A nanobody against the putative 40S ribosomal protein S15a

The starting design is a nanobody (VHH) of 123 residues, modelled with all three CDR loops resting against a putative eukaryotic 40S ribosomal protein S15a. Every structure and every change in binding described here is computed, and none is confirmed by measurement.

Target sequence: MTMMSVLANALRCIAGAERRGKRQVLIRPSSKVVVKFLQVMQKHGYIGEFEIVDDHRAGKIVVNLNGRLNKCGAICPRFDCTARDFEKWVKNILPSRQFGFVVLTTSLGIMDHEEARARNTGGKVLGFFY

Starting design: QLQLQESGPGLVKPSETLSLTCTVSGGSISSDFVYWSWIRQPPGKGLEWIGHINSGGGTEYNPSLENRVTISVDTSKNQFSLKLSSVTAADTAVYYCARQHITSYYPEEFDYRGQGTLVTVSS

The two are predicted to dock like this:
Amino acid sequence: MTMMSVLANALRCIAGAERRGKRQVLIRPSSKVVVKFLQVMQKHGYIGEFEIVDDHRAGKIVVNLNGRLNKCGAICPRFDCTARDFEKWVKNILPSRQFGFVVLTTSLGIMDHEEARARNTGGKVLGFFY
Amino acid sequence: QLQLQESGPGLVKPSETLSLTCTVSGGSISSDFVYWSWIRQPPGKGLEWIGHINSGGGTEYNPSLENRVTISVDTSKNQFSLKLSSVTAADTAVYYCARQHITSYYPEEFDYRGQGTLVTVSS
């Protein structure tokens, strides 16, 4: 089982809960990739605060939803993405060039495409939100 | 312009392997930003996603089927295929191949789909 399967399931749950108008969603298991992805989403205001709950196993995450998220998902399996490729990905994934974010895993960490461009780094595409 | 066509046997014996091929015409199977998917509809039921493969050869399968499913691609023939092992009568369904954008979430979110082929599992 790859980490992308865990991420894909988590993002599916979040998107589903947002569509139903829920104010919170519970995600299991907690993983480092999921937490980092959520941090990027929170940074841009697409979700509220979230809390990692230690259940002495793989953990759980409680995510507060604020109604700003239209869609999110994992790109599974992963695609390599160089700094030159960012515009192609934005054009093909996001609803416009000015809204939404592509999330990558890079040698410098998990970050959105705007941060990756600023740091002139590429990586692998993990997913998107908008 | 883009067309997908399923081919393969319409009758498969229990415990054997169901094998289908999807031929893509009017476009390249090596296209970026899409998944090449297998979906089925058992009689009287909704669509069930089986799995997909991307242009890089990576696969993802429905967890309920993953022990029995293999999806592969042959770029030289512009085809992708499904093998489902150890079939039972419960695997009787109309099988579809489809192209889905990589942001698609549900099996009904496709931009192109084949006409479908009925596969009956019967002794």
């Amino acid at each position: 089982m790859t980490m992308m399967s865990v991420l894909a399931n988590a993002l599916r749950c979040i998107a589903g809960a947002e569509r139903r108008g829920k104010r919170q969603v519970l995600i299991r298991p907690s993983s480092k990739v999921v937490v980092k992805f959520l941090q990027v989403m929170q940074k841009h205001g697409y979700i509220g605060e979230f809390e990692i709950v230690d259940d002495h196993r793989a953990g759980k995450i409680v995510v507060n939803l604020n109604g700003r998220l239209n869609k999110c998902g994992a790109i599974c399996p992963r695609f390599d993405c160089t700094a030159r490729d960012f515009e192609k990905w934005v054009k093909n994934i996001l609803p416009s060039r000015q809204f939404g974010f592509v999330v990558l895993t890079t040698s410098l960490g998990i970050m959105d495409h705007e941060e990756a461009r600023a740091r002139n780094t590429g990586g692998k595409v993990l997913g998107f939100f908008y | 312009q883009l067309q997908l066509q399923e081919s393969g046997p319409g009758l498969v014996k229990p415990s054997e392997t169901l094998s289908l091929t999807c031929t893509v015409s009017g476009g390249s199977i090596s296209s970026d930003f899409v998944y090449w998917s297998w979906i089925r509809q058992p009689p009287g039921k909704g669509l069930e996603w089986i799995g997909h493969i991307n242009s890089g050869g990576g696969t993802e399968y429905n967890p309920s089927l993953e022990n029995r499913v293999t999806i592969s691609v042959d770029t030289s023939k512009n085809q992708f295929s499904l093998k489902l092992s150890s079939v039972t009568a419960a695997d009787t369904a109309v099988y579809y191949c489809a192209r889905q954008h990589i942001t698609s979430y549900y099996p009904e979110e496709f931009d192109y789909r084949g006409q479908g082929t009925l596969v009956t599992v019967s002794s």

Residues are numbered sequentially along each chain, without an antibody numbering scheme. In CDR1, binder F33 lies against target K88, W89 and N92, and binder Y35 hydrogen bonds to the backbone of target C76. CDR2 meets the same target loop, with binder H52 and E60 at C76 and binder N54 at P77 and F79. In CDR3, binder H101, I102 and T103 cover a patch that includes target K71, I75, N92 and I93, while binder Y105 and Y106 reach target R12 and R19.

The first trial is N54->Y, replacing the asparagine that rests on target P77 and F79. With this substitution, predicted binding gets better. The tyrosine touches the same residues, and its ring probably suits proline and phenylalanine better than a small polar amide does. The pose also shifts: binder H52 loses its hydrogen bond to target C76, and binder E109 gains a salt bridge with target K71. This design becomes the baseline, the best so far, on which the next trial is built.

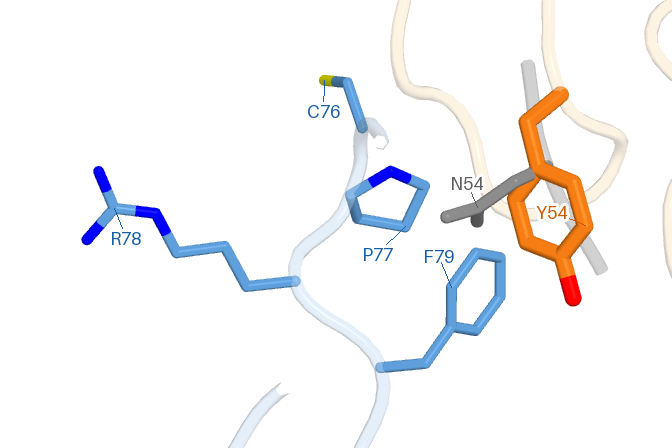
N54->Y beside target P77 and F79, with the old side chain in gray, the new one in orange and target residues in blue. Dashes in these pictures mark polar contacts in a single prediction; the text goes by what most predictions agree on, which may be fewer bonds.

The second trial is Y105->L. In the baseline, this CDR3 tyrosine lies on target K71 and G73 and hydrogen bonds to the backbone of target C72 and G73. Once the substitution is made, the binder is expected to grip more tightly. Leucine keeps the contact with K71, and its backbone hydrogen bonds to target R12. Binder W49, in the framework, now meets R12 too, and binder E108 forms a salt bridge with target R19. A smaller side chain may let the binder settle against the helix bearing these arginines. L105 is carried forward.

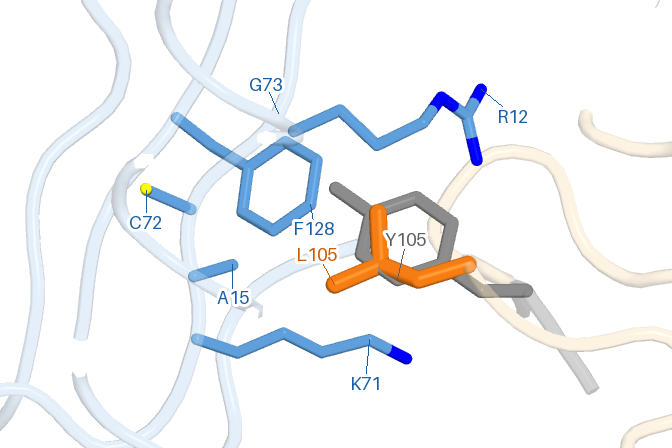
Y105->L among target R12, K71, C72 and G73.

The third trial is L105->I/Y106->F, changing the leucine between target R12 and K71 along with the tyrosine that leans on target R19. As a result of the pair, predicted affinity increases. I105 still touches K71, though the backbone bond to R12 is absent here, and F106 spreads over target A15, G16 and R19. Alanine and glycine leave a flat spot on the helix, which plausibly suits a nonpolar ring. This trial alone cannot divide the credit, and both substitutions enter the baseline.

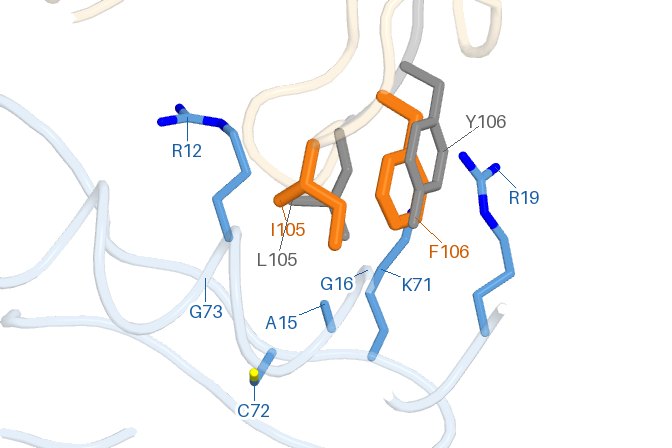
L105->I/Y106->F with target A15, G16, R19 and K71.

The fourth trial, Y54->N, puts asparagine back where tyrosine covers target P77 and F79. The resulting complex is predicted to be looser than the baseline complex. Asparagine reaches only F79. Elsewhere, binder I102 gains contact with target W89 and I93, while binder W49 and F106 lose target R12 and A15, respectively. The smaller side chain seems to cover the target loop less well, and Y54 stays.

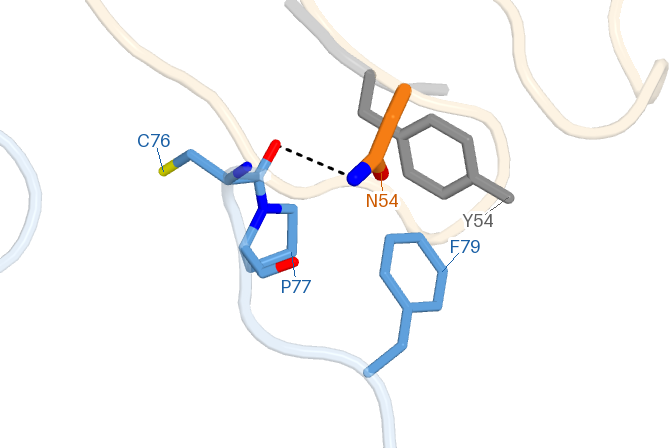
Y54->N beside target C76, P77 and F79.

The fifth trial is Y35->F, which removes the hydroxyl from the CDR1 tyrosine bonded to the backbone of target C76. Here, computed binding gets worse. Phenylalanine finds no lasting contact with the target, and binder W49 leaves target R12. Since the two side chains differ only by the hydroxyl, the missing hydrogen bond is the likely cause. The baseline keeps Y35.

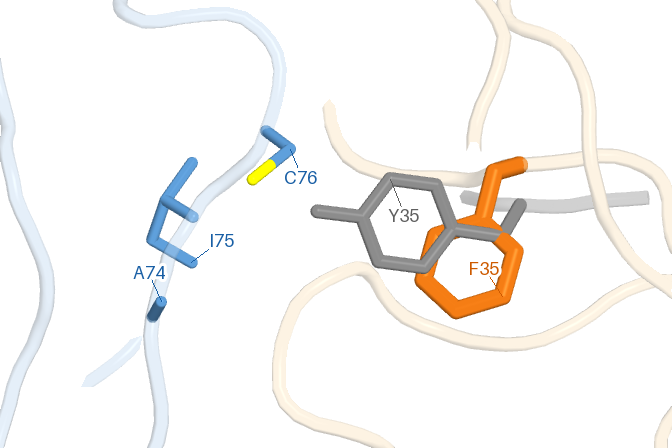
Y35->F near target A74, I75 and C76.

The sixth trial is H101->L/I105->E. The histidine hydrogen bonds to the backbone of target N92 and touches target I93, and the isoleucine rests on target K71. Once both substitutions are made, the modelled grip is far looser. The pose shifts, L101 has no steady partner, and E105 forms a salt bridge with target R19, while binder F106 comes off target A15 and G16. Either the lost histidine bond or the new charge pulling CDR3 out of place could be responsible. Neither substitution is kept.

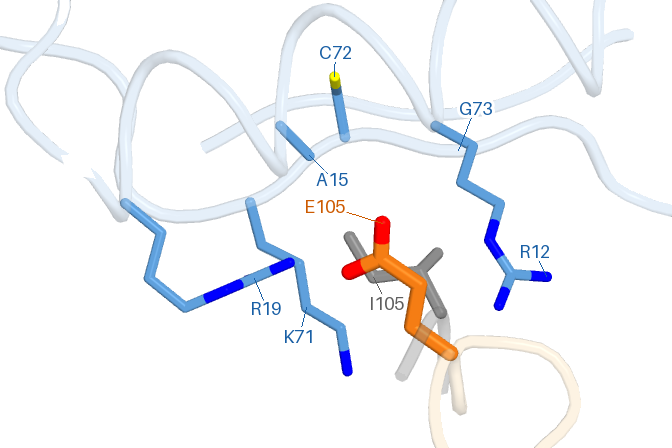
I105->E with target R12, R19 and K71.

The seventh trial is Q100->T, at a CDR3 position that makes no consistent contact with the target. As a result of this substitution, computed affinity increases. Threonine makes no such contact either, so the contacts do not explain the gain. A short, beta-branched residue might help shape the loop, but that is conjecture. T100 joins the baseline.

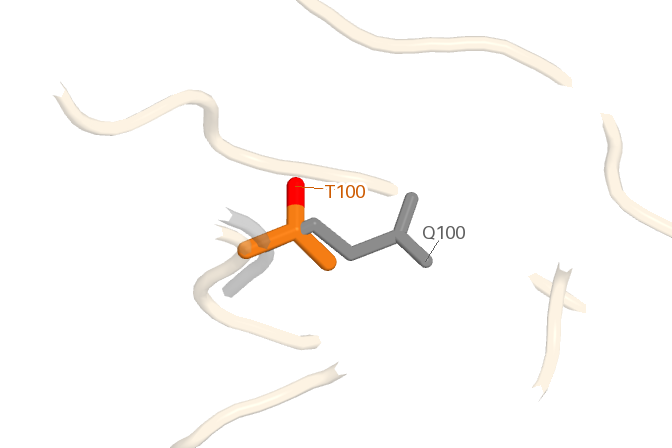
Q100->T, with no target residue close enough to be drawn.

The eighth trial is I105->Y. In the current baseline, the isoleucine touches target K71 and makes a backbone hydrogen bond to target R12. The complex bearing tyrosine is predicted to be far looser. Tyrosine keeps the bond to R12, lies against target R12, G73 and A74, and hydrogen bonds to the A74 backbone, but it leaves K71. More contacts need not mean a better design. Taken with the second trial, this suggests that a compact aliphatic side chain fits here better than a large ring. I105 stays.

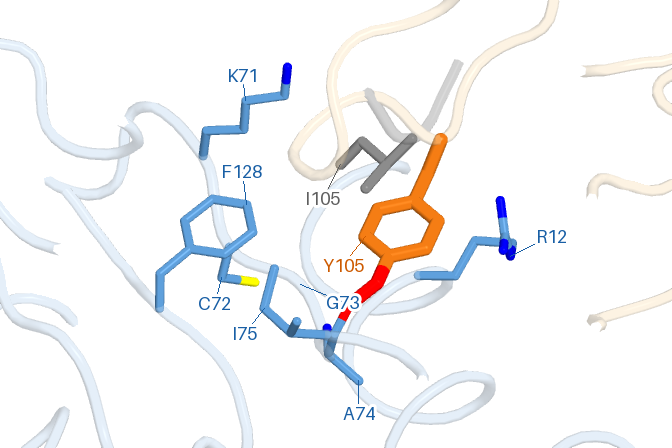
I105->Y among target R12, K71, G73 and A74.

The ninth trial is F106->Y, adding a hydroxyl to the ring that covers target A15, G16 and R19. With this change, predicted binding gets much worse. Tyrosine still touches R19 and hydrogen bonds to the A15 backbone, but it no longer nestles against A15 and G16. The hydroxyl probably keeps the ring from lying close to the helix. Because position 106 changes alone, this trial supports a contribution from phenylalanine in its own right, and F106 is retained.

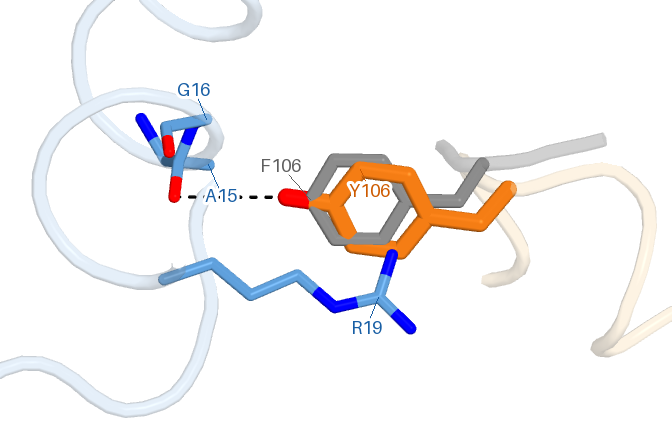
F106->Y against target A15, G16 and R19.

The tenth trial returns to Y35->F, now with T100 present. The tyrosine both touches target C76 and bonds to its backbone. Once the substitution is made, the binder is expected to hold the target far more loosely. Phenylalanine contacts target P77 instead, while binder Y54 loses P77, binder I102 loses target F79, and binder W49 loses target R12. The hydrogen bond appears to help position the binder on the target loop, and Y35 remains.

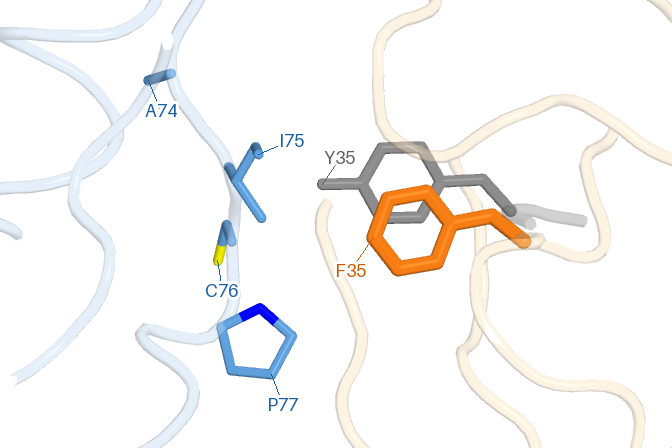
Y35->F near target I75, C76 and P77.

The eleventh trial likewise repeats Y54->N with T100 present, replacing the ring on target P77 and F79. As a result, predicted affinity decreases sharply. This time asparagine touches only P77, and binder I102 also loses F79. In both reversions the asparagine holds just part of the patch, which suggests that tyrosine's broad face is what matters. The baseline is unchanged.

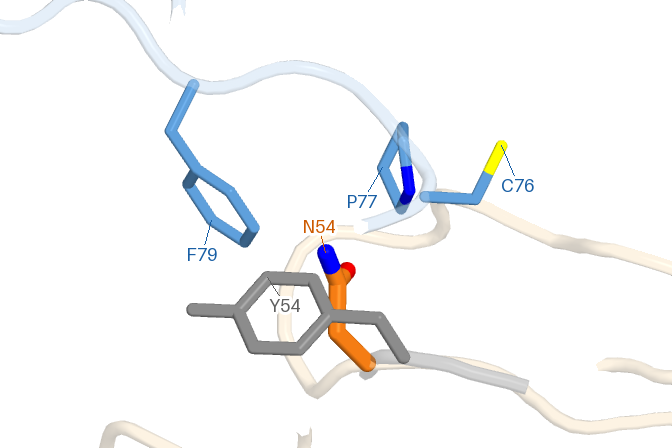
Y54->N with target C76, P77 and F79.

The twelfth trial is F33->M, at the CDR1 ring lying across target K88, W89, N92 and I93. The complex bearing methionine is modelled as looser than the baseline complex. Methionine keeps K88, W89 and N92 but misses I93, and a new salt bridge from binder D32 to target K88 does not make up the difference. A rigid ring probably fills this helical surface better than a flexible chain, and F33 stays.

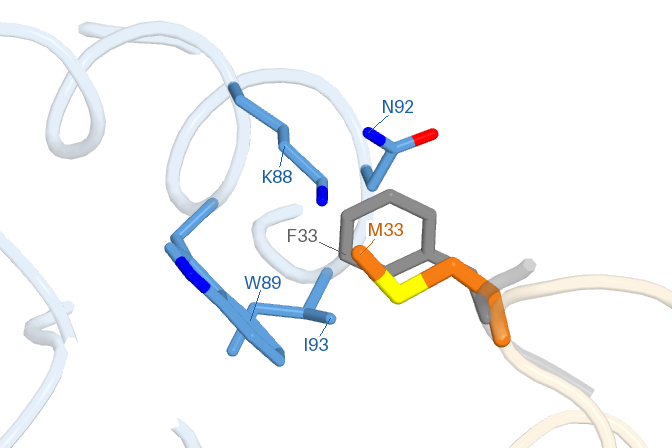
F33->M against target K88, W89, N92 and I93.

The thirteenth trial is F106->Y/E109->Y. The phenylalanine covers target A15, G16 and R19, and the glutamate pairs with target K71. When these change together, computed binding gets far worse. The pose shifts, Y106 only grazes target R12, Y109 has no stable contact, and binder E108 loses its salt bridge to R19. Since F106->Y is very costly by itself, the effect of replacing E109 cannot be read from this trial. Both substitutions are dropped.

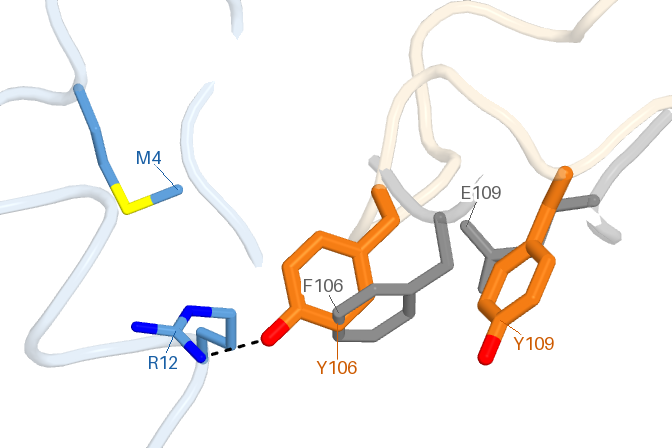
F106->Y/E109->Y near target M4 and R12, with the old binder laid onto the new pose.

The fourteenth trial is E108->Y, replacing the glutamate that forms a salt bridge with target R19. Once this substitution is made, the predicted grip is much looser. Tyrosine does not settle on the target, the pose shifts, and binder W49 and F106 lose target R12 and A15, respectively. The charge pair may tether CDR3 to this helix, although the ring's bulk could also contribute to the loss. E108 is kept.

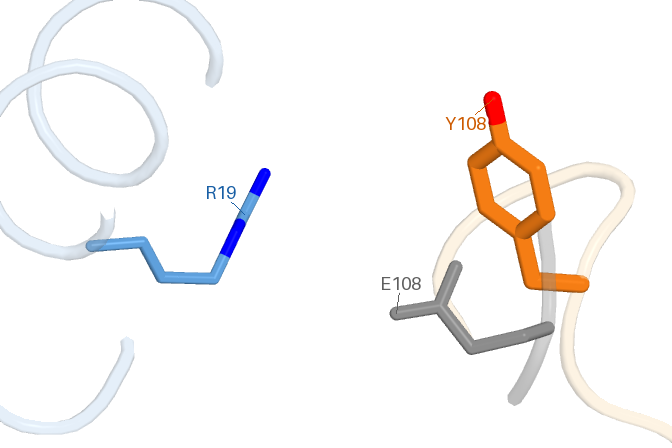
E108->Y beside target R19.

The fifteenth trial is E60->V, at the CDR2 glutamate that touches target C76. As a result of the substitution, modelled affinity falls steeply. Valine touches C76 as well, and no other contact changes, so the contacts leave this loss unexplained. The baseline keeps E60.

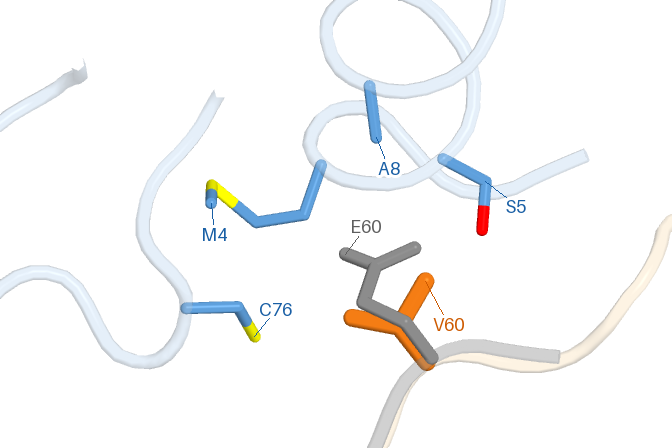
E60->V with target M4, S5, A8 and C76.

The sixteenth trial is E108->S, again at the glutamate paired with target R19. The complex bearing serine is predicted to be looser than the baseline complex. Serine hydrogen bonds to R19 but offers no charge. Glutamate thus fares best, serine worse and tyrosine far worse, consistent with a neutral hydrogen bond only partly replacing a salt bridge. E108 remains.

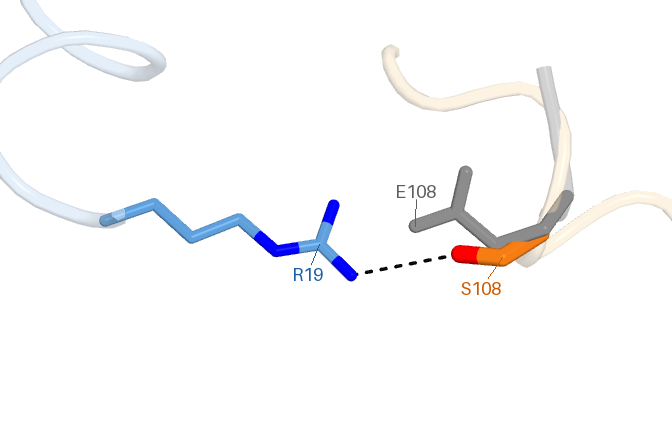
E108->S beside target R19.

The best design overall is the one from the seventh trial. It carries N54->Y/Q100->T/Y105->I/Y106->F and is predicted to bind far better than the starting design, with a confidently modelled interface.

Final design: QLQLQESGPGLVKPSETLSLTCTVSGGSISSDFVYWSWIRQPPGKGLEWIGHIYSGGGTEYNPSLENRVTISVDTSKNQFSLKLSSVTAADTAVYYCARTHITSIFPEEFDYRGQGTLVTVSS

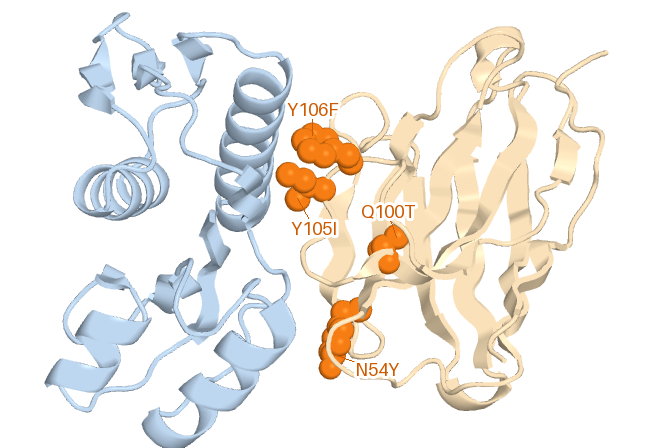
The whole final complex, with the target in pale blue, the binder in pale orange and the side chains that differ from the start as orange spheres.

Against this target, the predictions favor aromatic rings on three surfaces: binder F33 on the target helix from K88 to I93, binder Y54 on target P77 and F79, and binder F106 on target A15, G16 and R19. They favor a side chain that can bond to the backbone of target C76, as binder Y35 does, and an acidic residue at binder position 108 facing target R19. Binder position 105 does best with a compact aliphatic residue against target K71, though leucine and isoleucine are never compared alone. Binder T100 and E60 are preferred for reasons the contacts do not reveal. Binder H101 and E109 make polar links to target N92 and K71, but are changed only alongside other residues, and the contacts of binder W49, I102 and T103 are not tested directly.

The predictions disfavor tyrosine at binder positions 105, 106 and 108, loss of the ring at 33 or 54, valine at 60, and loss of the charge at 108. They also call for judging a hydroxyl by its surroundings: it is worth keeping at binder position 35, where it bonds to the target loop, and best avoided at 106, where a plain ring lies against the helix.